The starting design is a nanobody (VHH) modelled against a Flavobacteriaceae protein of the SMI1/KNR4 (SUKH-1) family.

Target, possibly one domain of the protein: MIKYEYLKEFEGNSGITSEKLSFLKLPERLPEDYIELLKQFNGGEGEVGEEYLVLHKADELIEINKDIEIAKFDKNIFVIGSNGGGEFVAIDFRNEKPIYILIPFIFEYDAIIELGSNIDELFERIYTVGFFE

Starting binder, numbered sequentially rather than by an antibody scheme: QVQLVESGGGLVQAGGSLRLSCAASGYTFNILAYGWFRQAPGKEREGVAAMNARRDRILYADSVKGRFTISRDKGKNTVYLQMDSLKPEDTATYYCAAITNPRSPSGFDHWGQGTQVTVSS

Here is the predicted structure of the unmutated complex.
Amino acid sequence: MIKYEYLKEFEGNSGITSEKLSFLKLPERLPEDYIELLKQFNGGEGEVGEEYLVLHKADELIEINKDIEIAKFDKNIFVIGSNGGGEFVAIDFRNEKPIYILIPFIFEYDAIIELGSNIDELFERIYTVGFFE
Amino acid sequence: QVQLVESGGGLVQAGGSLRLSCAASGYTFNILAYGWFRQAPGKEREGVAAMNARRDRILYADSVKGRFTISRDKGKNTVYLQMDSLKPEDTATYYCAAITNPRSPSGFDHWGQGTQVTVSS
Repeated sequence: MIKYEYLKEFEGNSGITSEKLSFLKLPERLPEDYIELLKQFNGGEGEVGEEYLVLHKADELIEINKDIEIAKFDKNIFVIGSNGGGEFVAIDFRNEKPIYILIPFIFEYDAIIELGSNIDELFERIYTVGFFE
Repeated sequence: QVQLVESGGGLVQAGGSLRLSCAASGYTFNILAYGWFRQAPGKEREGVAAMNARRDRILYADSVKGRFTISRDKGKNTVYLQMDSLKPEDTATYYCAAITNPRSPSGFDHWGQGTQVTVSS
């Protein structure tokens, strides 16, 4: 459960219904906690601690990932948002368990920053220490 | 409403240096990030350097690390790309780009016209 203090300055959109979500053909491997977040907040943006966070709406995800051509870099990385300043927030499926990451718009493996293994850790990391430590 | 204009391109011998400038005008207080990209004939456009304007976080492509430096002058709304130790492989049209809408699908939503850099062997 994301602590309310982490969300005070974050404007979340109304959650998506299970029916609408089923029509979007999102990747099956998306983590359950991210899917539940979309049902609670269908994307949004705002301040989380001293950082800015954008999470994309569910119906924007496929086109955004296509437009930035992330699959040409790595088909096992799926973008779900950004920090509004040149880095994407993404889910990294390259290993056995998915992890939330920050990856720059100039895609490089050694520039990836691991943010957390679930949505709660993602928000806590951003709020307490930020994206960059 | 943001306009980006590159300058400073030209012909230079290998090992030489050039400094590119990108002057931003219009609604510049909304700029969240700057980037330099390049495209050689027959190749896809590639990112060279980027700067997060909020945190001054800077990233470079591996091919230019240690040779290129991005910087900015906030007072002039100008971003620079200092290019040192130039190689023939750096020959390309160089584009300045900016992020003004954090929800933009492609990230960078404003682009300059480009400036040619040619490095002779």

The binder's Ala33 and Ile99 rest on the target's Gly85, in a glycine-rich loop, and its Leu59 and Phe108 meet the target's Pro104 and Phe105. Around them, binder Arg55, Arg57 and Arg103 form salt bridges with target Glu51, Glu87 and Glu45. All structures and outcomes here are computer predictions, not measurements.

What happens when binder arginine 54, in CDR2, is mutated to histidine? The change is predicted to be neutral and is not kept. Arg54 hydrogen-bonds to the backbone of target Glu50, while histidine finds no lasting partner. That bond seems dispensable, although a new contact between binder Pro105 and target Ile64 may compensate.

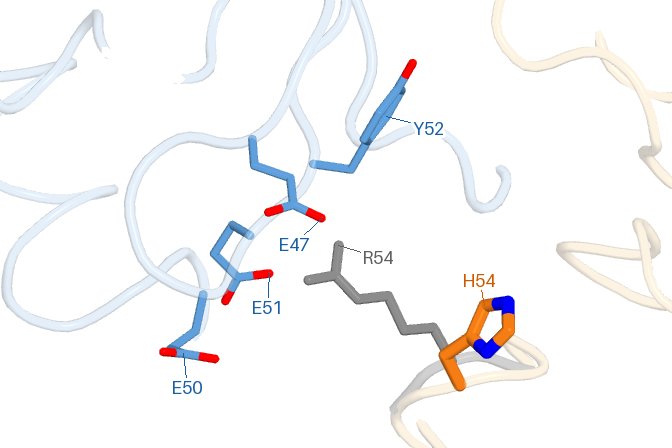
Arginine 54 to histidine near target Glu50 and Glu51, with the old side chain gray, the new one orange and target residues blue. Here and below, any dashes link polar atoms that lie close in one sampled model; only those that persist from model to model count as bonds in the text.

How does the neighboring mutation, arginine 55 to methionine, fare? It is predicted to be deleterious and is dropped. Methionine is long but uncharged, so it cannot replace the salt bridge to target Glu51. The model cannot place this candidate reliably, so blaming the lost charge is an inference.

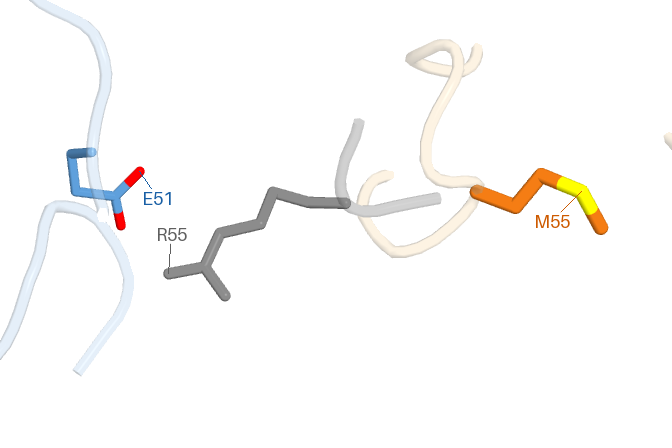
Arginine 55 to methionine, overlaid on the earlier design's pose beside target Glu51.

What about alanine 33 to arginine in CDR1, with phenylalanine 108 to arginine in CDR3? This candidate is far less likely to bind, by the model, and is discarded. No trustworthy pose emerges. Long, charged side chains plausibly suit neither the close fit against target Gly85 nor the nonpolar ring of target Phe105, but their effects cannot be separated.

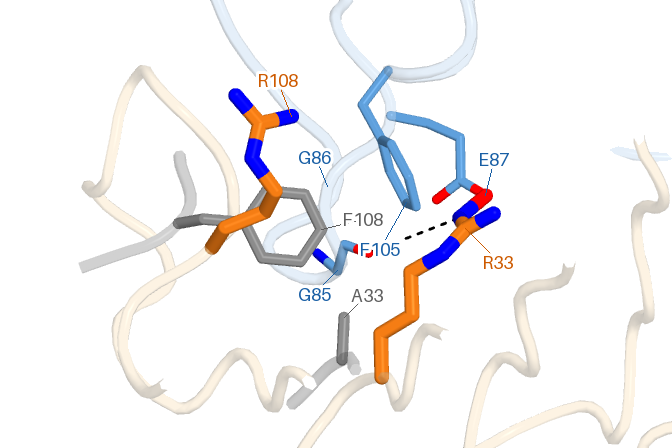
Alanine 33 to arginine and phenylalanine 108 to arginine, with target Gly85 and Phe105.

What does phenylalanine 108 to tyrosine do? It is predicted to be beneficial, giving a new best design so far. Tyrosine preserves the aromatic packing on target Phe105, and binder Pro105 now touches target Ile64. That contact also appears in the neutral His54 candidate, so the contacts do not clearly explain the gain.

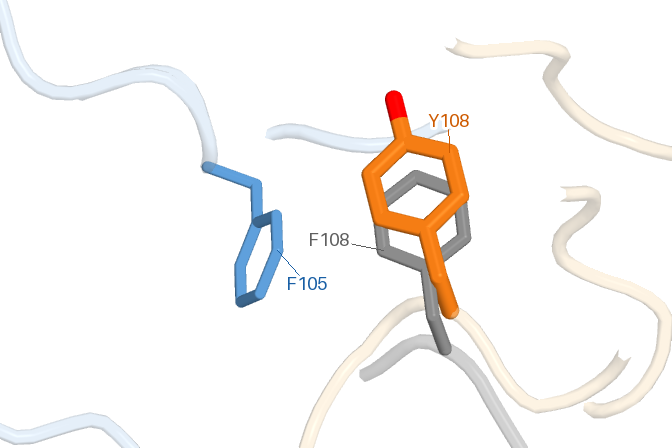
Phenylalanine 108 to tyrosine beside target Phe105.

With Tyr108 in place, what follows from leucine 32 to tryptophan in CDR1? The mutation is predicted to be advantageous and is carried forward. Leucine lies against target Gly84, and the broader tryptophan also reaches target Tyr52. This aromatic packing apparently outweighs the hydrogen bonds that binder Asn52, Arg54 and Arg57 lose to the target's backbone.

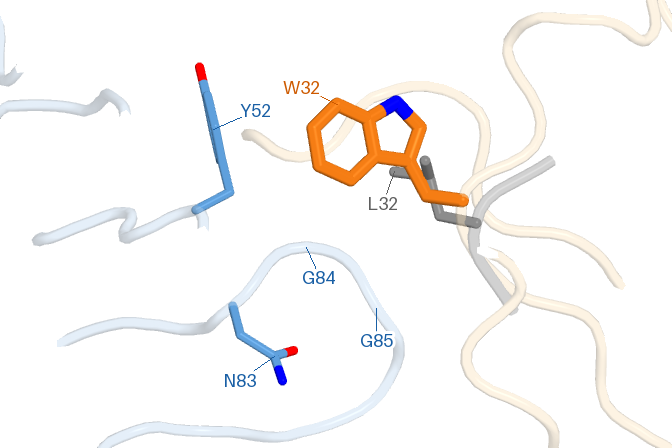
Leucine 32 to tryptophan, with target Tyr52 and Gly84.

How does CDR3 respond to proline 102 to tyrosine plus tyrosine 108 to tryptophan? The pair is predicted to be severely damaging and is set aside. The original residues rest on target Tyr52 and Phe105, respectively, whereas the candidate has no dependable pose. Losing proline's rigidity or adding bulk at either site could be responsible.

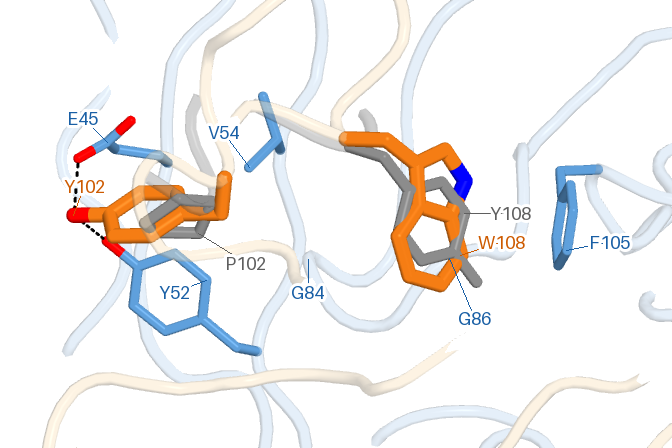
Proline 102 to tyrosine and tyrosine 108 to tryptophan, with target Tyr52 and Phe105.

What comes of arginine 55 to lysine together with arginine 103 to alanine? By the model, this candidate is more likely to bind, and it becomes the best design so far. Lys55 keeps the salt bridge to target Glu51, adds a hydrogen bond to the target's Glu50 backbone and lies against its Phe132. Ala103, in CDR3, gives up the salt bridge to target Glu45 and only grazes the surface. That bridge seems expendable, though neither mutation can be credited alone.

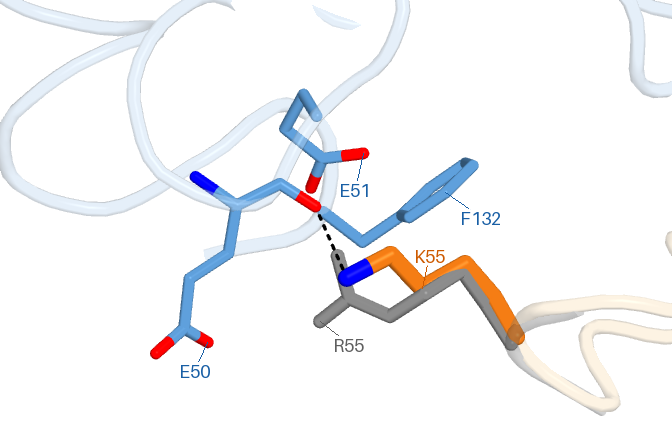
Arginine 55 to lysine, with target Glu50, Glu51 and Phe132.

What is the effect of alanine 33 to leucine with isoleucine 99 to leucine? The combination is predicted to be strongly deleterious and is not kept. Leu33 extends from target Gly85 to Gly86 and Phe105, and Leu99 settles on target Gly84, where isoleucine only brushes the loop. However, binder Asn52, Lys55 and Lys65 lose contacts with target Glu87, Phe132 and Asp110, respectively, suggesting a shifted fit.

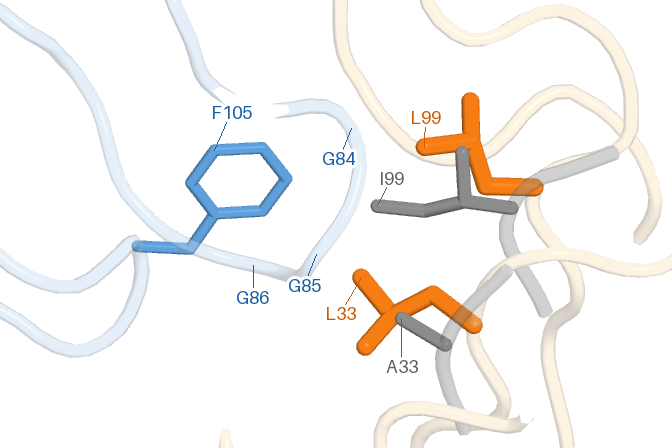
Alanine 33 to leucine and isoleucine 99 to leucine, with target Gly84 to Gly86 and Phe105.

And alanine 33 to leucine alone? It too is predicted to be highly damaging and is dropped. Leucine covers target Gly85 and Gly86, but the same Asn52 and Lys55 contacts vanish, as does a salt bridge from binder Arg54 to target Glu47. Glycines let a partner approach closely, and anything much larger than alanine probably props the surfaces apart here.

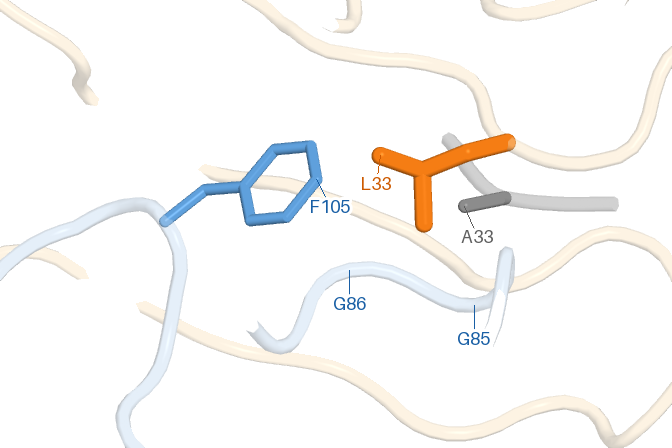
Alanine 33 to leucine, with target Gly85, Gly86 and Phe105.

Where do asparagine 52 to tyrosine, in CDR2, and tyrosine 108 to valine lead? The model rates this candidate much less likely to bind, so it is discarded. Tyrosine retains asparagine's hydrogen bond to target Glu87 and spreads over more of the glycine loop, while Val108 still touches target Phe105. Yet binder Trp32 and Ala33 lose their packing, which suggests that the new contacts come at CDR1's expense.

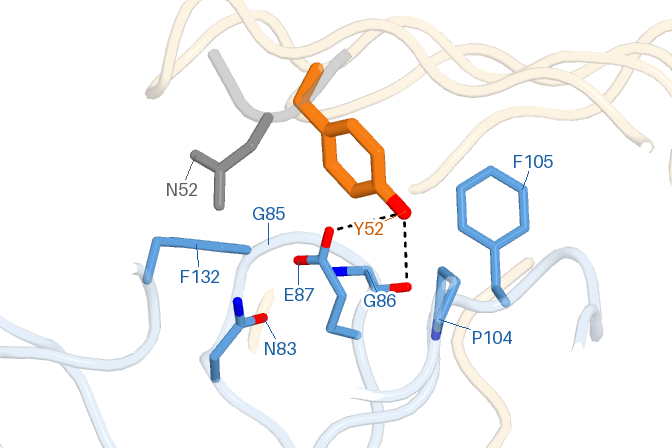
Asparagine 52 to tyrosine, with target Gly85, Gly86, Glu87 and Phe105.

What results from glycine 107 to leucine with tyrosine 108 to phenylalanine, both in CDR3? The pair is predicted to be beneficial and yields the new best design so far. Glycine has no stable contact, whereas Leu107 nestles against target Gly86, Phe88 and Phe105. Phe108 stays on target Phe105, joined by binder Ala50 and Leu59, and binder Pro102 gains a backbone hydrogen bond to target Ser82. Fuller hydrophobic packing plausibly outweighs the contacts lost by binder Asn52 and Lys55, though Leu107 is not tested alone.

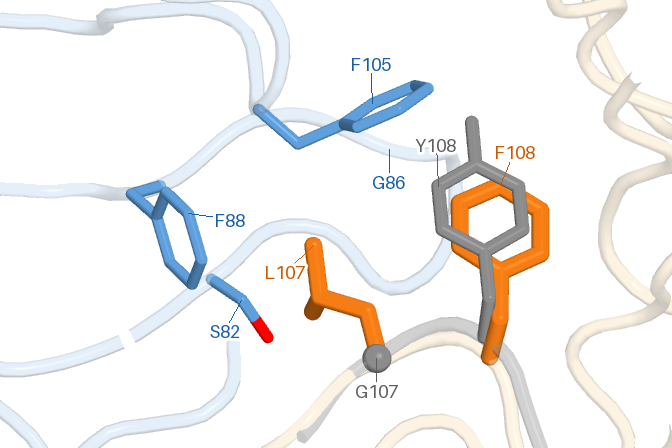
Glycine 107 to leucine and tyrosine 108 to phenylalanine, with target Gly86, Phe88 and Phe105.

On this background, how does asparagine 52 to tyrosine fare alone? It is predicted to be deleterious, and asparagine stays. Asparagine now just skims target Gly85, while tyrosine presses on the loop and hydrogen-bonds to target Asn83, Gly86 and Glu87. Binder Lys55 and Pro102 lose their hydrogen bonds to target Glu50 and Ser82, so the ring may again disturb the fit elsewhere.

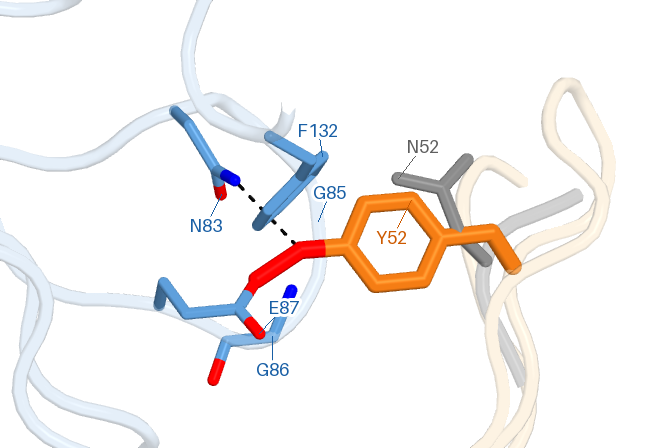
Asparagine 52 to tyrosine, with target Asn83, Gly85, Gly86 and Glu87.

What if arginine 57, in CDR2, is mutated to glutamine? The candidate is less likely to bind, by the model, and is set aside. Glutamine still rests on target Phe132 but cannot form the salt bridge to target Glu87, so charge appears to matter here. Binder Pro102 also loses its bond to target Ser82.

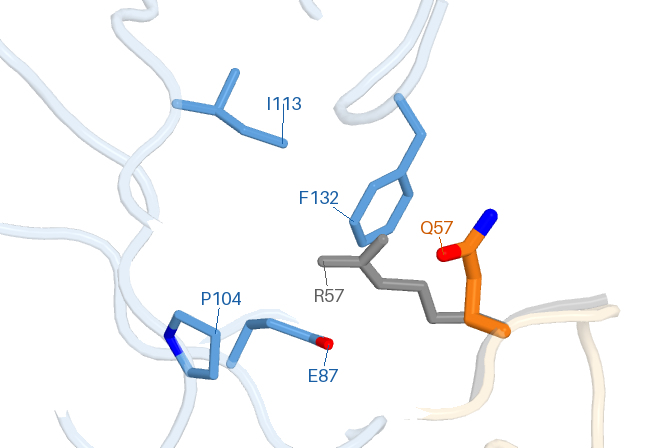
Arginine 57 to glutamine, with target Glu87 and Phe132.

How about leucine 59 to phenylalanine in CDR2, with isoleucine 99 to threonine in CDR3? Together they are predicted to be damaging and are not kept. Phe59 stays on target Pro104 but trades target Phe105 for Glu87, and the smaller, polar Thr99 leaves target Gly85, scarcely reaching Gly84. Either loss of packing could explain the result.

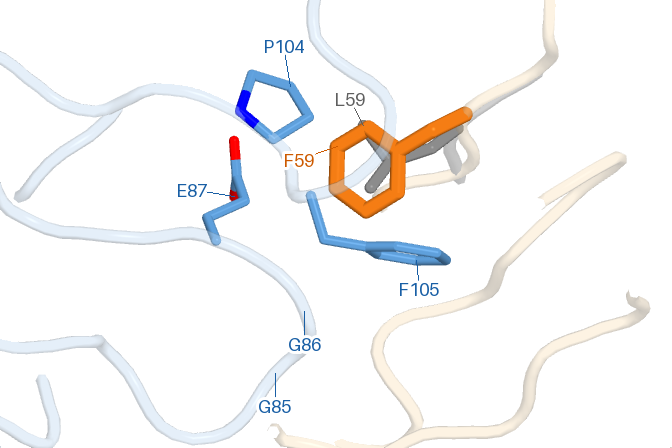
Leucine 59 to phenylalanine, with target Glu87, Pro104 and Phe105.

What does isoleucine 99 to lysine do? It is predicted to be strongly deleterious and is dropped. Lysine lies on target Gly84 instead of Gly85, with no salt bridge to offset its charge, probably a poor match for this uncharged stretch. Binder Leu107 also leaves target Gly86, and Pro102 loses its bond to target Ser82.

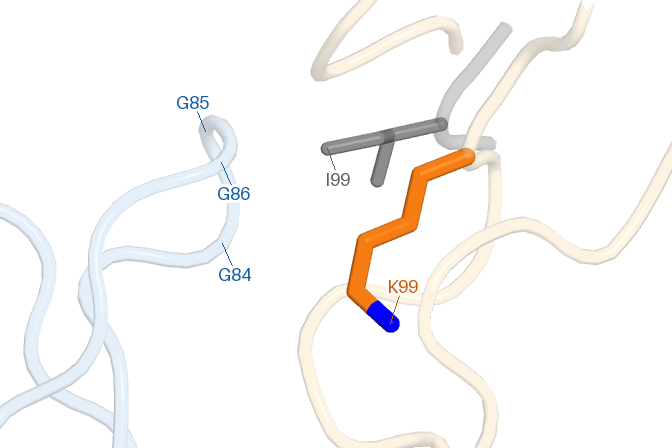
Isoleucine 99 to lysine beside target Gly84, Gly85 and Gly86.

The overall best design carries Trp32, Lys55, Ala103 and Leu107, with position 108 back to phenylalanine. Its interface is confidently modelled, and it is predicted to be far more likely to bind than the start.

Final binder: QVQLVESGGGLVQAGGSLRLSCAASGYTFNIWAYGWFRQAPGKEREGVAAMNARKDRILYADSVKGRFTISRDKGKNTVYLQMDSLKPEDTATYYCAAITNPASPSLFDHWGQGTQVTVSS

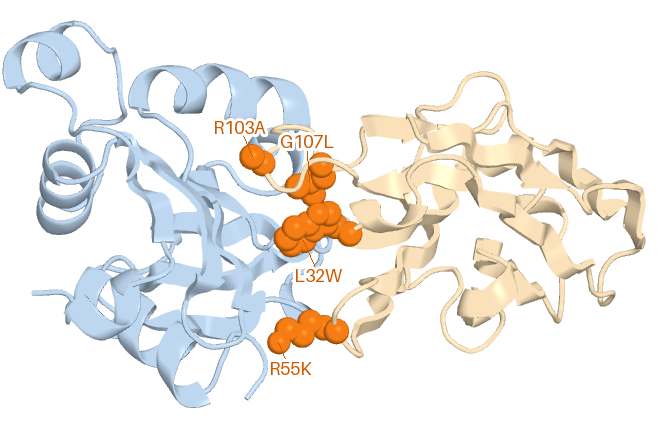
The final complex, with the target pale blue, the binder pale orange and side chains that differ from the start as orange spheres.

For this target, the predictions favor a close, nonpolar fit edged with positive charge. Binder Ala33 and Ile99 suit the target's glycine loop, while Trp32 and Pro102 cover its Tyr52. Binder Leu59, Leu107 and phenylalanine or tyrosine at 108 suit the hydrophobic patch around target Phe105. Positive side chains at binder positions 55 and 57 pair with target Glu51 and Glu87, whereas Arg54 and Arg103 appear replaceable. The predictions argue against removing the charge at 55 or 57, adding bulk at 33 or 52, or placing a charge at 99, even when the new side chain makes contacts of its own.